Fitting a nanobody to a mixed surface on an EthD family reductase

A surface that mixes hydrophobic, polar and charged groups poses a problem of balance: a binder must cover the oily side chains without stripping water from polar groups it cannot pair with. This site on an EthD family reductase from Spongiibacter presented such a mixture to a nanobody, across helix, loop and strand. All structures and outcomes here were computed by a prediction model, not measured, and real binding may differ.

Target sequence: MIKVSISYFRSDDGCFDHDYYLSTHIPMVKEVLGDVCVRCEIDKGMFGAKSEQQAEVVAAVQLYVTSVDDFNEKFSVAQKAIIRDIKNYTNIMPSMQFSEVVSL

Starting nanobody, numbered sequentially rather than by an antibody scheme: EVQLVESGGGLVQAGESLRLSCAASGSLFGLLEMGWYRQPPGKQREGVAAIKFTGGTKYAESVKGRFAISKANAKNTVYLQMNSLRPEDTAVYYCKVELVDDDYWGQGTQVTVSS

Backbone model:
Amino acid sequence: MIKVSISYFRSDDGCFDHDYYLSTHIPMVKEVLGDVCVRCEIDKGMFGAKSEQQAEVVAAVQLYVTSVDDFNEKFSVAQKAIIRDIKNYTNIMPSMQFSEVVSL
Amino acid sequence: EVQLVESGGGLVQAGESLRLSCAASGSLFGLLEMGWYRQPPGKQREGVAAIKFTGGTKYAESVKGRFAISKANAKNTVYLQMNSLRPEDTAVYYCKVELVDDDYWGQGTQVTVSS
């Protein structure tokens, strides 16, 4: 199983609309992926481990997908629409990483 | 706005290698794809290689197996490793960055491959 991790890191001028992300953007992404996405976890950053530390990751999503090829096939069909929607909830450029899930 | 600066071109002999770099300044917000195009003497500009936001790559048939595209996200830089160069690879090579709303081109860097 493959995990696609998308994170938004805190920045001085960064803004993030969590309600839009949860209610509009991620549902659109899940619709595009269909059965390729077997699990989706959406995170809202709370705080860091040190006293008074703000969360370094403001928001994140973990998409559990059947394979890298399956994800890319589905994503490529709607890539422009998905990426164009980002400006509707944030000015933060997302960070993306693919990982193999080695333990459940 | 995005500004692109290519480097790494030059004159080489057939069979040698070159590595092109394209450094992007400004925001890559909305990035779809980064890539390389070339314009041979007296011909139209043609696609060479591209790398998508998700890391997927594509190549022109004429360069498959010889050229490799990569990017360094921390430096906002895309590279083109050109191996086993041939005289027909002689061209001005252009970096292109495609965002959802705009495309940006570099000034070009000359690659000349002598026999």

In the starting complex, F29 of the nanobody's CDR1 lay against target residues I86, K87, N91, I92 and M93. Its neighbours L28 and L31 touched target M93, and L32 met target Q79 and I83. From CDR2, F53 rested on target I83 and M96, and T54 on target F75 and M96. In CDR3, V100 contacted target I83 and R84, with a backbone hydrogen bond to the latter, while D101 formed a salt bridge with the same arginine. Each design was built on the running best, initially this one, and compared with it.

The first design, F29→W, enlarged the ring that lay against the target between I86 and M93. Predicted binding was greatly reduced, and the model could not place the nanobody reliably. The bulkier indole may have fitted poorly there.

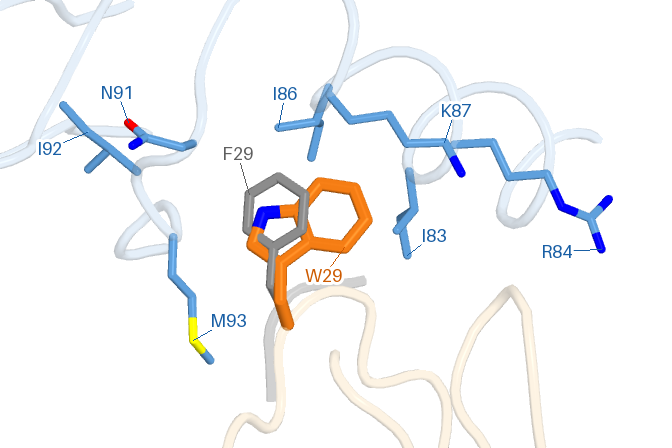
F29→W is shown near target I86, K87, N91, I92 and M93, with the old side chain gray, the new one orange and target residues blue. Only one of the repeated predictions is pictured each time, with dashes for its possible hydrogen bonds; the text counts only contacts that most of the models share.

F29→Y added only a hydroxyl to the same ring beside target I86 and I92. This design ranked far lower, with no dependable binding geometry. In this setting the hydroxyl may have been buried without a partner.

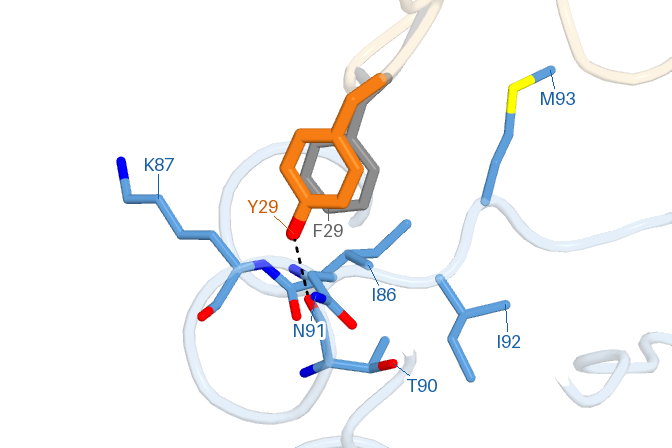
F29→Y is shown with target I86, K87 and T90 to M93.

F29→H + L31→F + T54→S + D101→S changed that ring, a contact with target M93, another with target F75 and M96, and the salt bridge to target R84. The combination was predicted to be severely damaging. No trustworthy complex emerged, and the loss could not be assigned to any one substitution.

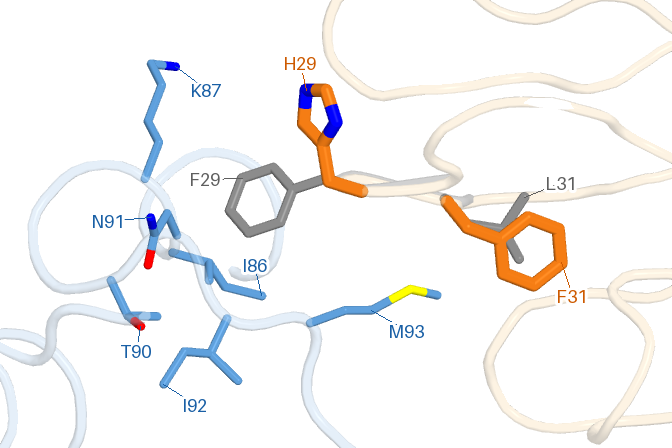
F29→H and L31→F are overlaid on the earlier pose beside target I86, K87 and T90 to M93.

L32→R replaced the leucine resting on target Q79 and I83. By the model, the nanobody became much less likely to bind, and its position was uncertain. Trading a hydrophobic contact for a positive charge near target K80 was a plausible cause.

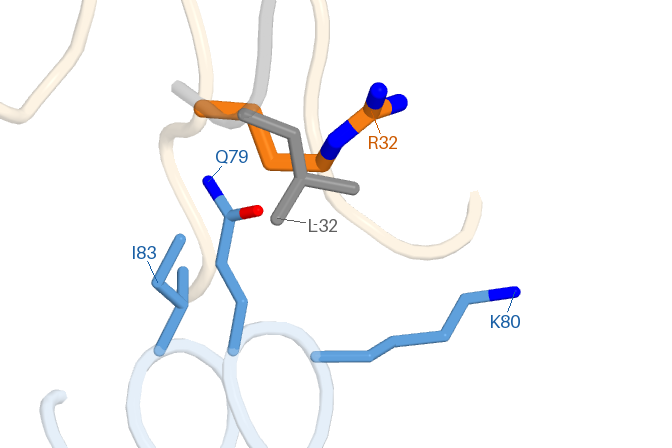
L32→R is shown with target Q79, K80 and I83.

F29→E + L31→E + L32→D + F53→R put charges in place of side chains that covered target I83, I86, M93 and M96. The design ranked far lower and had no well-defined placement. Burying charges against these nonpolar residues would probably have been costly.

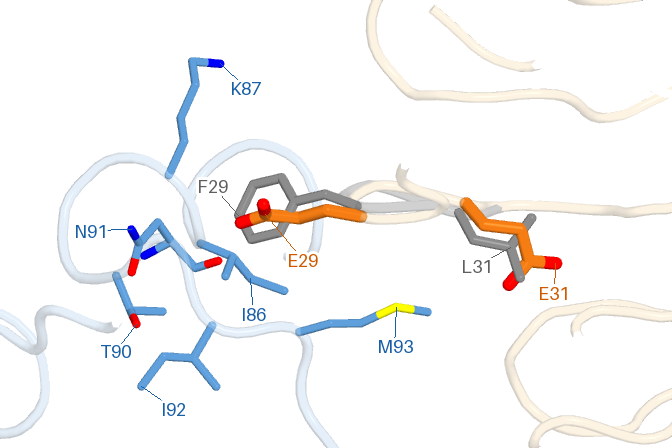
F29→E and L31→E are overlaid on the earlier pose beside target I86, K87 and T90 to M93.

F53→A removed the ring lying on target I83 and M96. Predicted binding fell sharply, leaving no reliable complex. A methyl group was presumably too small to span those residues.

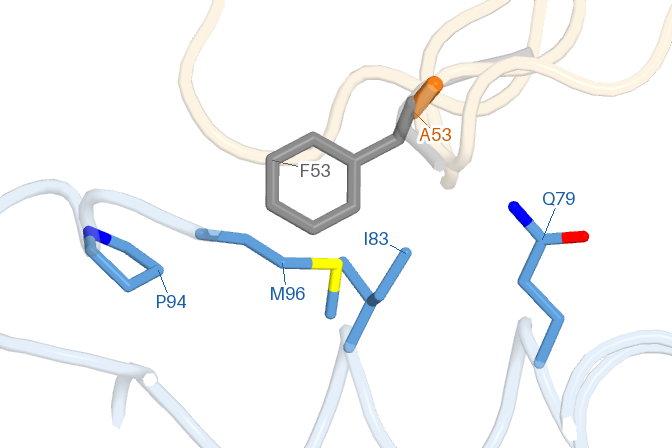
F53→A is shown with target Q79, I83, P94 and M96.

D101→W exchanged the acidic partner of target R84 for a large aromatic group. It was predicted to be highly damaging, and the model settled on no convincing arrangement. Loss of the charge pair, the bulk of the indole or both may have been responsible.

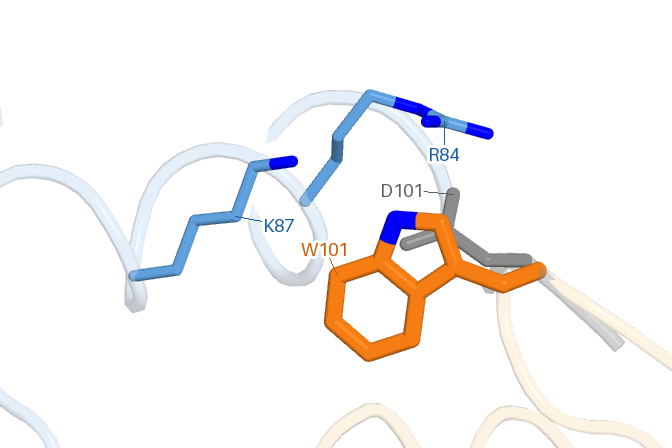
D101→W is shown with target R84 and K87.

F53→Y added a hydroxyl to the ring on target I83 and M96. The design ranked lower. Tyrosine kept both contacts, so these did not explain the decline, although a polar tip may have been unwelcome in such hydrophobic surroundings.

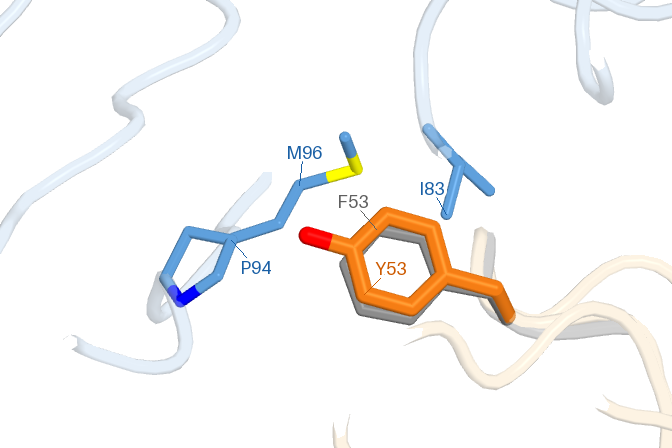
F53→Y is shown with target I83, P94 and M96.

G56→V gave a side chain to a CDR2 position that had no consistent contact with the target. Predicted binding improved, and this design replaced the starting nanobody as the running best. The valine rested against target N72, probably extending the edge of the interface.

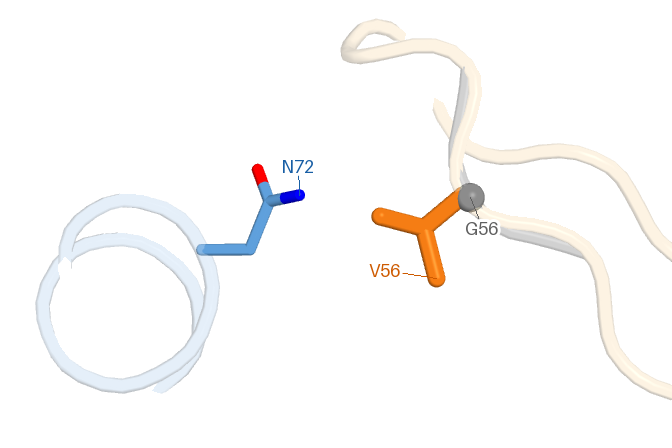
G56→V is shown with target N72.

L28→I + L32→I + T54→F + V56→G came next. In the running best, L28 touched target M93, T54 target F75 and M96, and V56 target N72, while L32 lay on target Q79, K80 and I83 with a backbone hydrogen bond to Q79. The combination ranked lower. Binder F54 added target I6 and I83 to its contacts, binder E98 paired with target K80, and binder F53 moved from target M96 to M93 and P94. However, I32 lost target Q79 and G56 only grazed target N72, losses that may have outweighed the gains.

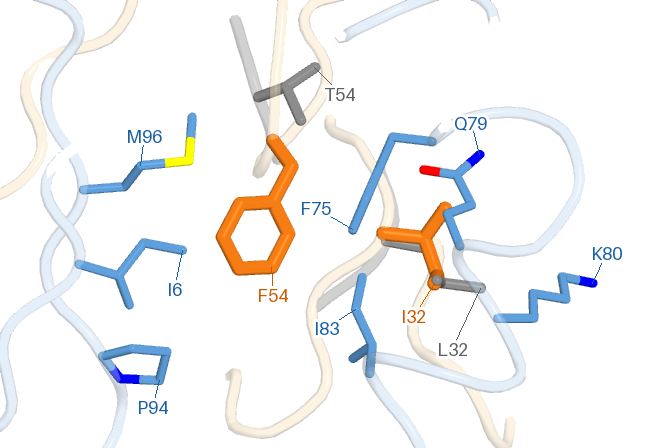
T54→F and L32→I are shown with target I6, F75, Q79, K80, I83 and M96.

D101→Y replaced the aspartate paired with target R84. It was predicted to be tolerated, without clear gain, and was not kept. The tyrosine leaned on target K87, while binder F53 gained target M93 and P94 and binder L28 lost M93. The salt bridge thus appeared dispensable here, perhaps because new packing compensated.

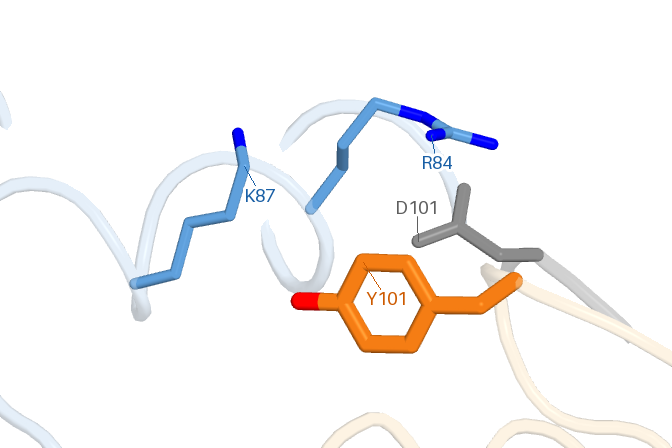
D101→Y is shown with target R84 and K87.

F53→I exchanged the ring on target I83 and M96 for a branched aliphatic chain. Predicted binding was essentially unchanged, and the running best stood. Isoleucine contacted target F75 and I83, suggesting that hydrophobic bulk mattered more here than aromaticity.

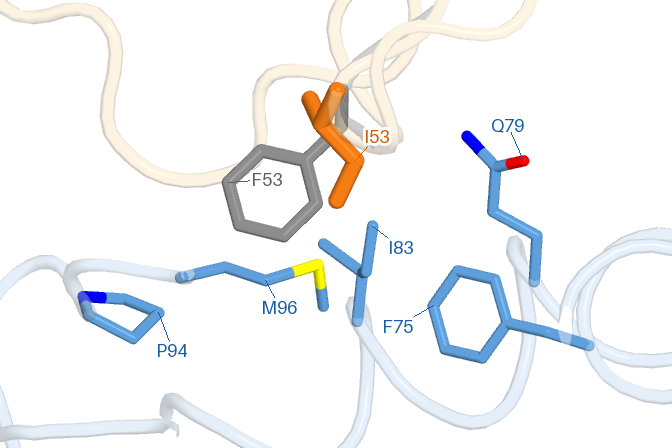
F53→I is shown with target F75, I83, P94 and M96.

T54→W greatly enlarged the residue touching target F75 and M96. The substitution was predicted to be advantageous and joined V56 in the running best. The indole lay against target F71, F75, S76, Q79, M96 and F98, and the residue hydrogen bonded to target N72. Binder K52 gained a hydrogen bond to target Q79, and binder F53 reached target M93 and P94, although CDR1 gave up some contacts. Tryptophan probably filled an aromatic hollow that threonine had left largely empty.

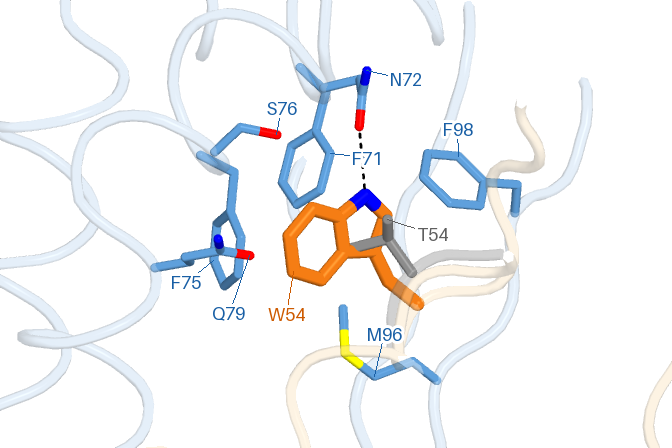
T54→W is shown with target F71, N72, F75, S76, Q79, M96 and F98.

W54→F put a smaller ring in place of the indole lying among target F71, F75 and F98. The design ranked far lower. Phenylalanine retained only target F75 and M96, the hydrogen bond to target N72 disappeared, and binder L32 and K52 lost contacts with target Q79. Aromatic character alone seemed insufficient without the reach and hydrogen bonding of tryptophan.

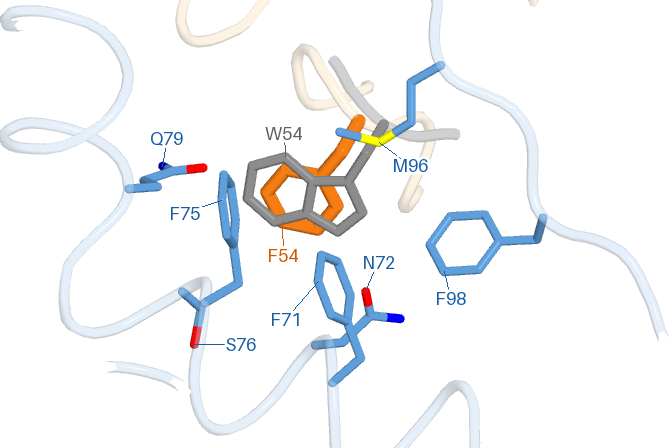
W54→F is shown with target F71, N72, F75, M96 and F98.

F29→Y + G30→L + K52→Y + D101→E altered, respectively, the ring on target I86, K87, N91 and M93, a glycine grazing target I83, the lysine bonded to target Q79 and the partner of target R84. By the model, this design was more likely to bind, and all four substitutions were carried forward. Binder Y29 hydrogen bonded to the backbone of target T90 and left target I86, which L30 now covered along with I83 and K87. Binder Y52 lay on target S76 and Q79, and E101 formed a salt bridge with target K87. Binder L31 drew away from target M93, and V100 lost its hydrogen bond to target R84.

No single substitution could be credited. Since F29→Y alone had ranked far below the starting nanobody, its effect may have depended on its neighbours, or been offset by the other changes.

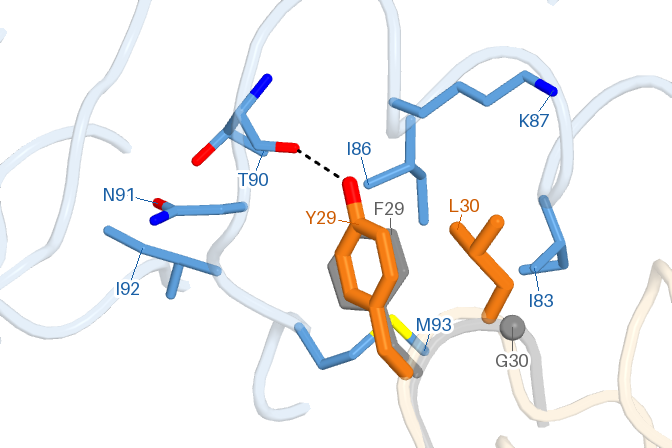
F29→Y and G30→L are shown with target I83, I86, K87 and T90 to M93.

W54→P replaced the indole contacting target F71, F75 and F98 with a small ring that constrains the backbone. Predicted binding was strongly reduced. Proline touched only target N72 and S76, and the nanobody shifted, with binder E33 pairing with target K80. The vacated hollow and altered loop geometry were both plausible causes.

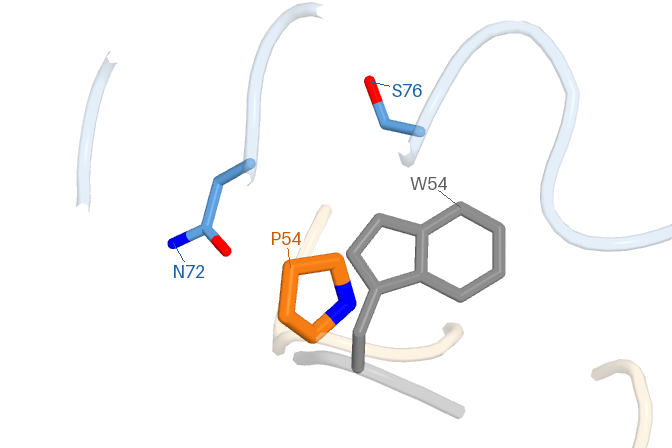
W54→P is shown near target N72 and S76, with the old binder overlaid on the new pose.

W54→F was then made in the updated running best, where tryptophan still lay in the hollow and bonded to target N72. It was again predicted to be severely damaging. Phenylalanine met target F75, I83 and M96 but not F71 or F98, and the nanobody moved, drawing its L32 off target Q79 and K80. The remodelled loops apparently still depended on tryptophan as an anchor.

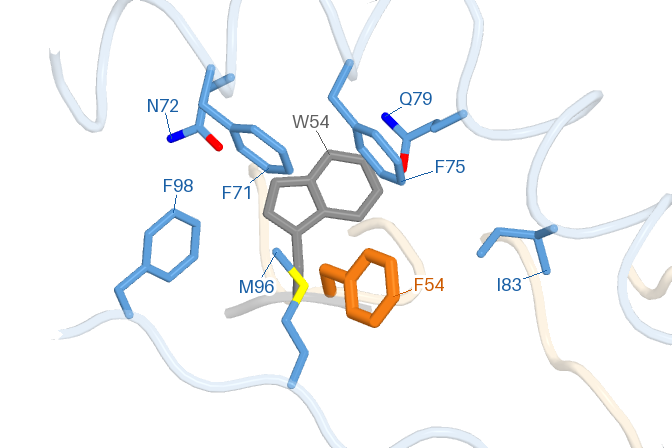
W54→F is shown with target F71, N72, F75, I83, M96 and F98.

Y29→D + L31→V + L32→H + F53→V changed the tyrosine bonded to target T90, a leucine with only glancing contacts, the leucine on target Q79, K80 and I83, and the ring on target M93, P94 and M96. The design ranked far lower and could not be placed with confidence. Smaller or more polar side chains probably removed too much hydrophobic cover, though their separate effects were unresolved.

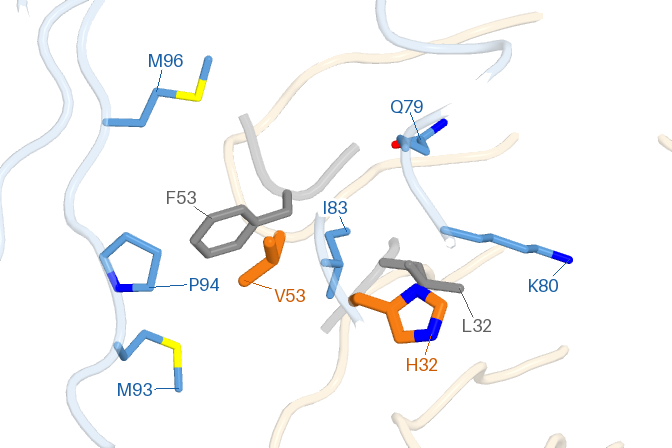
L32→H and F53→V are shown with target Q79, K80, I83, M93, P94 and M96.

The best design overall carried F29→Y + G30→L + K52→Y + T54→W + G56→V + D101→E. It ranked far above the starting nanobody, and its interface was predicted with confidence.

Final sequence: EVQLVESGGGLVQAGESLRLSCAASGSLYLLLEMGWYRQPPGKQREGVAAIYFWGVTKYAESVKGRFAISKANAKNTVYLQMNSLRPEDTAVYYCKVELVEDDYWGQGTQVTVSS

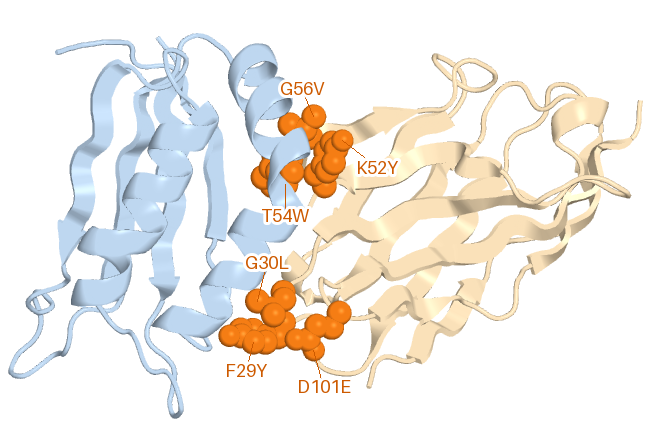
The whole final complex is shown with the target pale blue, the binder pale orange and side chains that differ from the start as orange spheres.

The predictions favored tryptophan at binder position 54, reaching target F71, F75, M96 and F98 and bonding to N72, with valine at 56 alongside. They favored a sizeable nonpolar residue at binder position 53, leucine at 32 over target I83, and phenylalanine at 29, or tyrosine when accompanied by L30, Y52 and E101. Binder position 101 suited an acid paired with target R84 or K87, though tyrosine was tolerated. The changes to avoid were shrinking residue 54, alanine or tyrosine at 53, tryptophan at 29 or 101, and charges in place of the hydrophobic contacts of CDR1.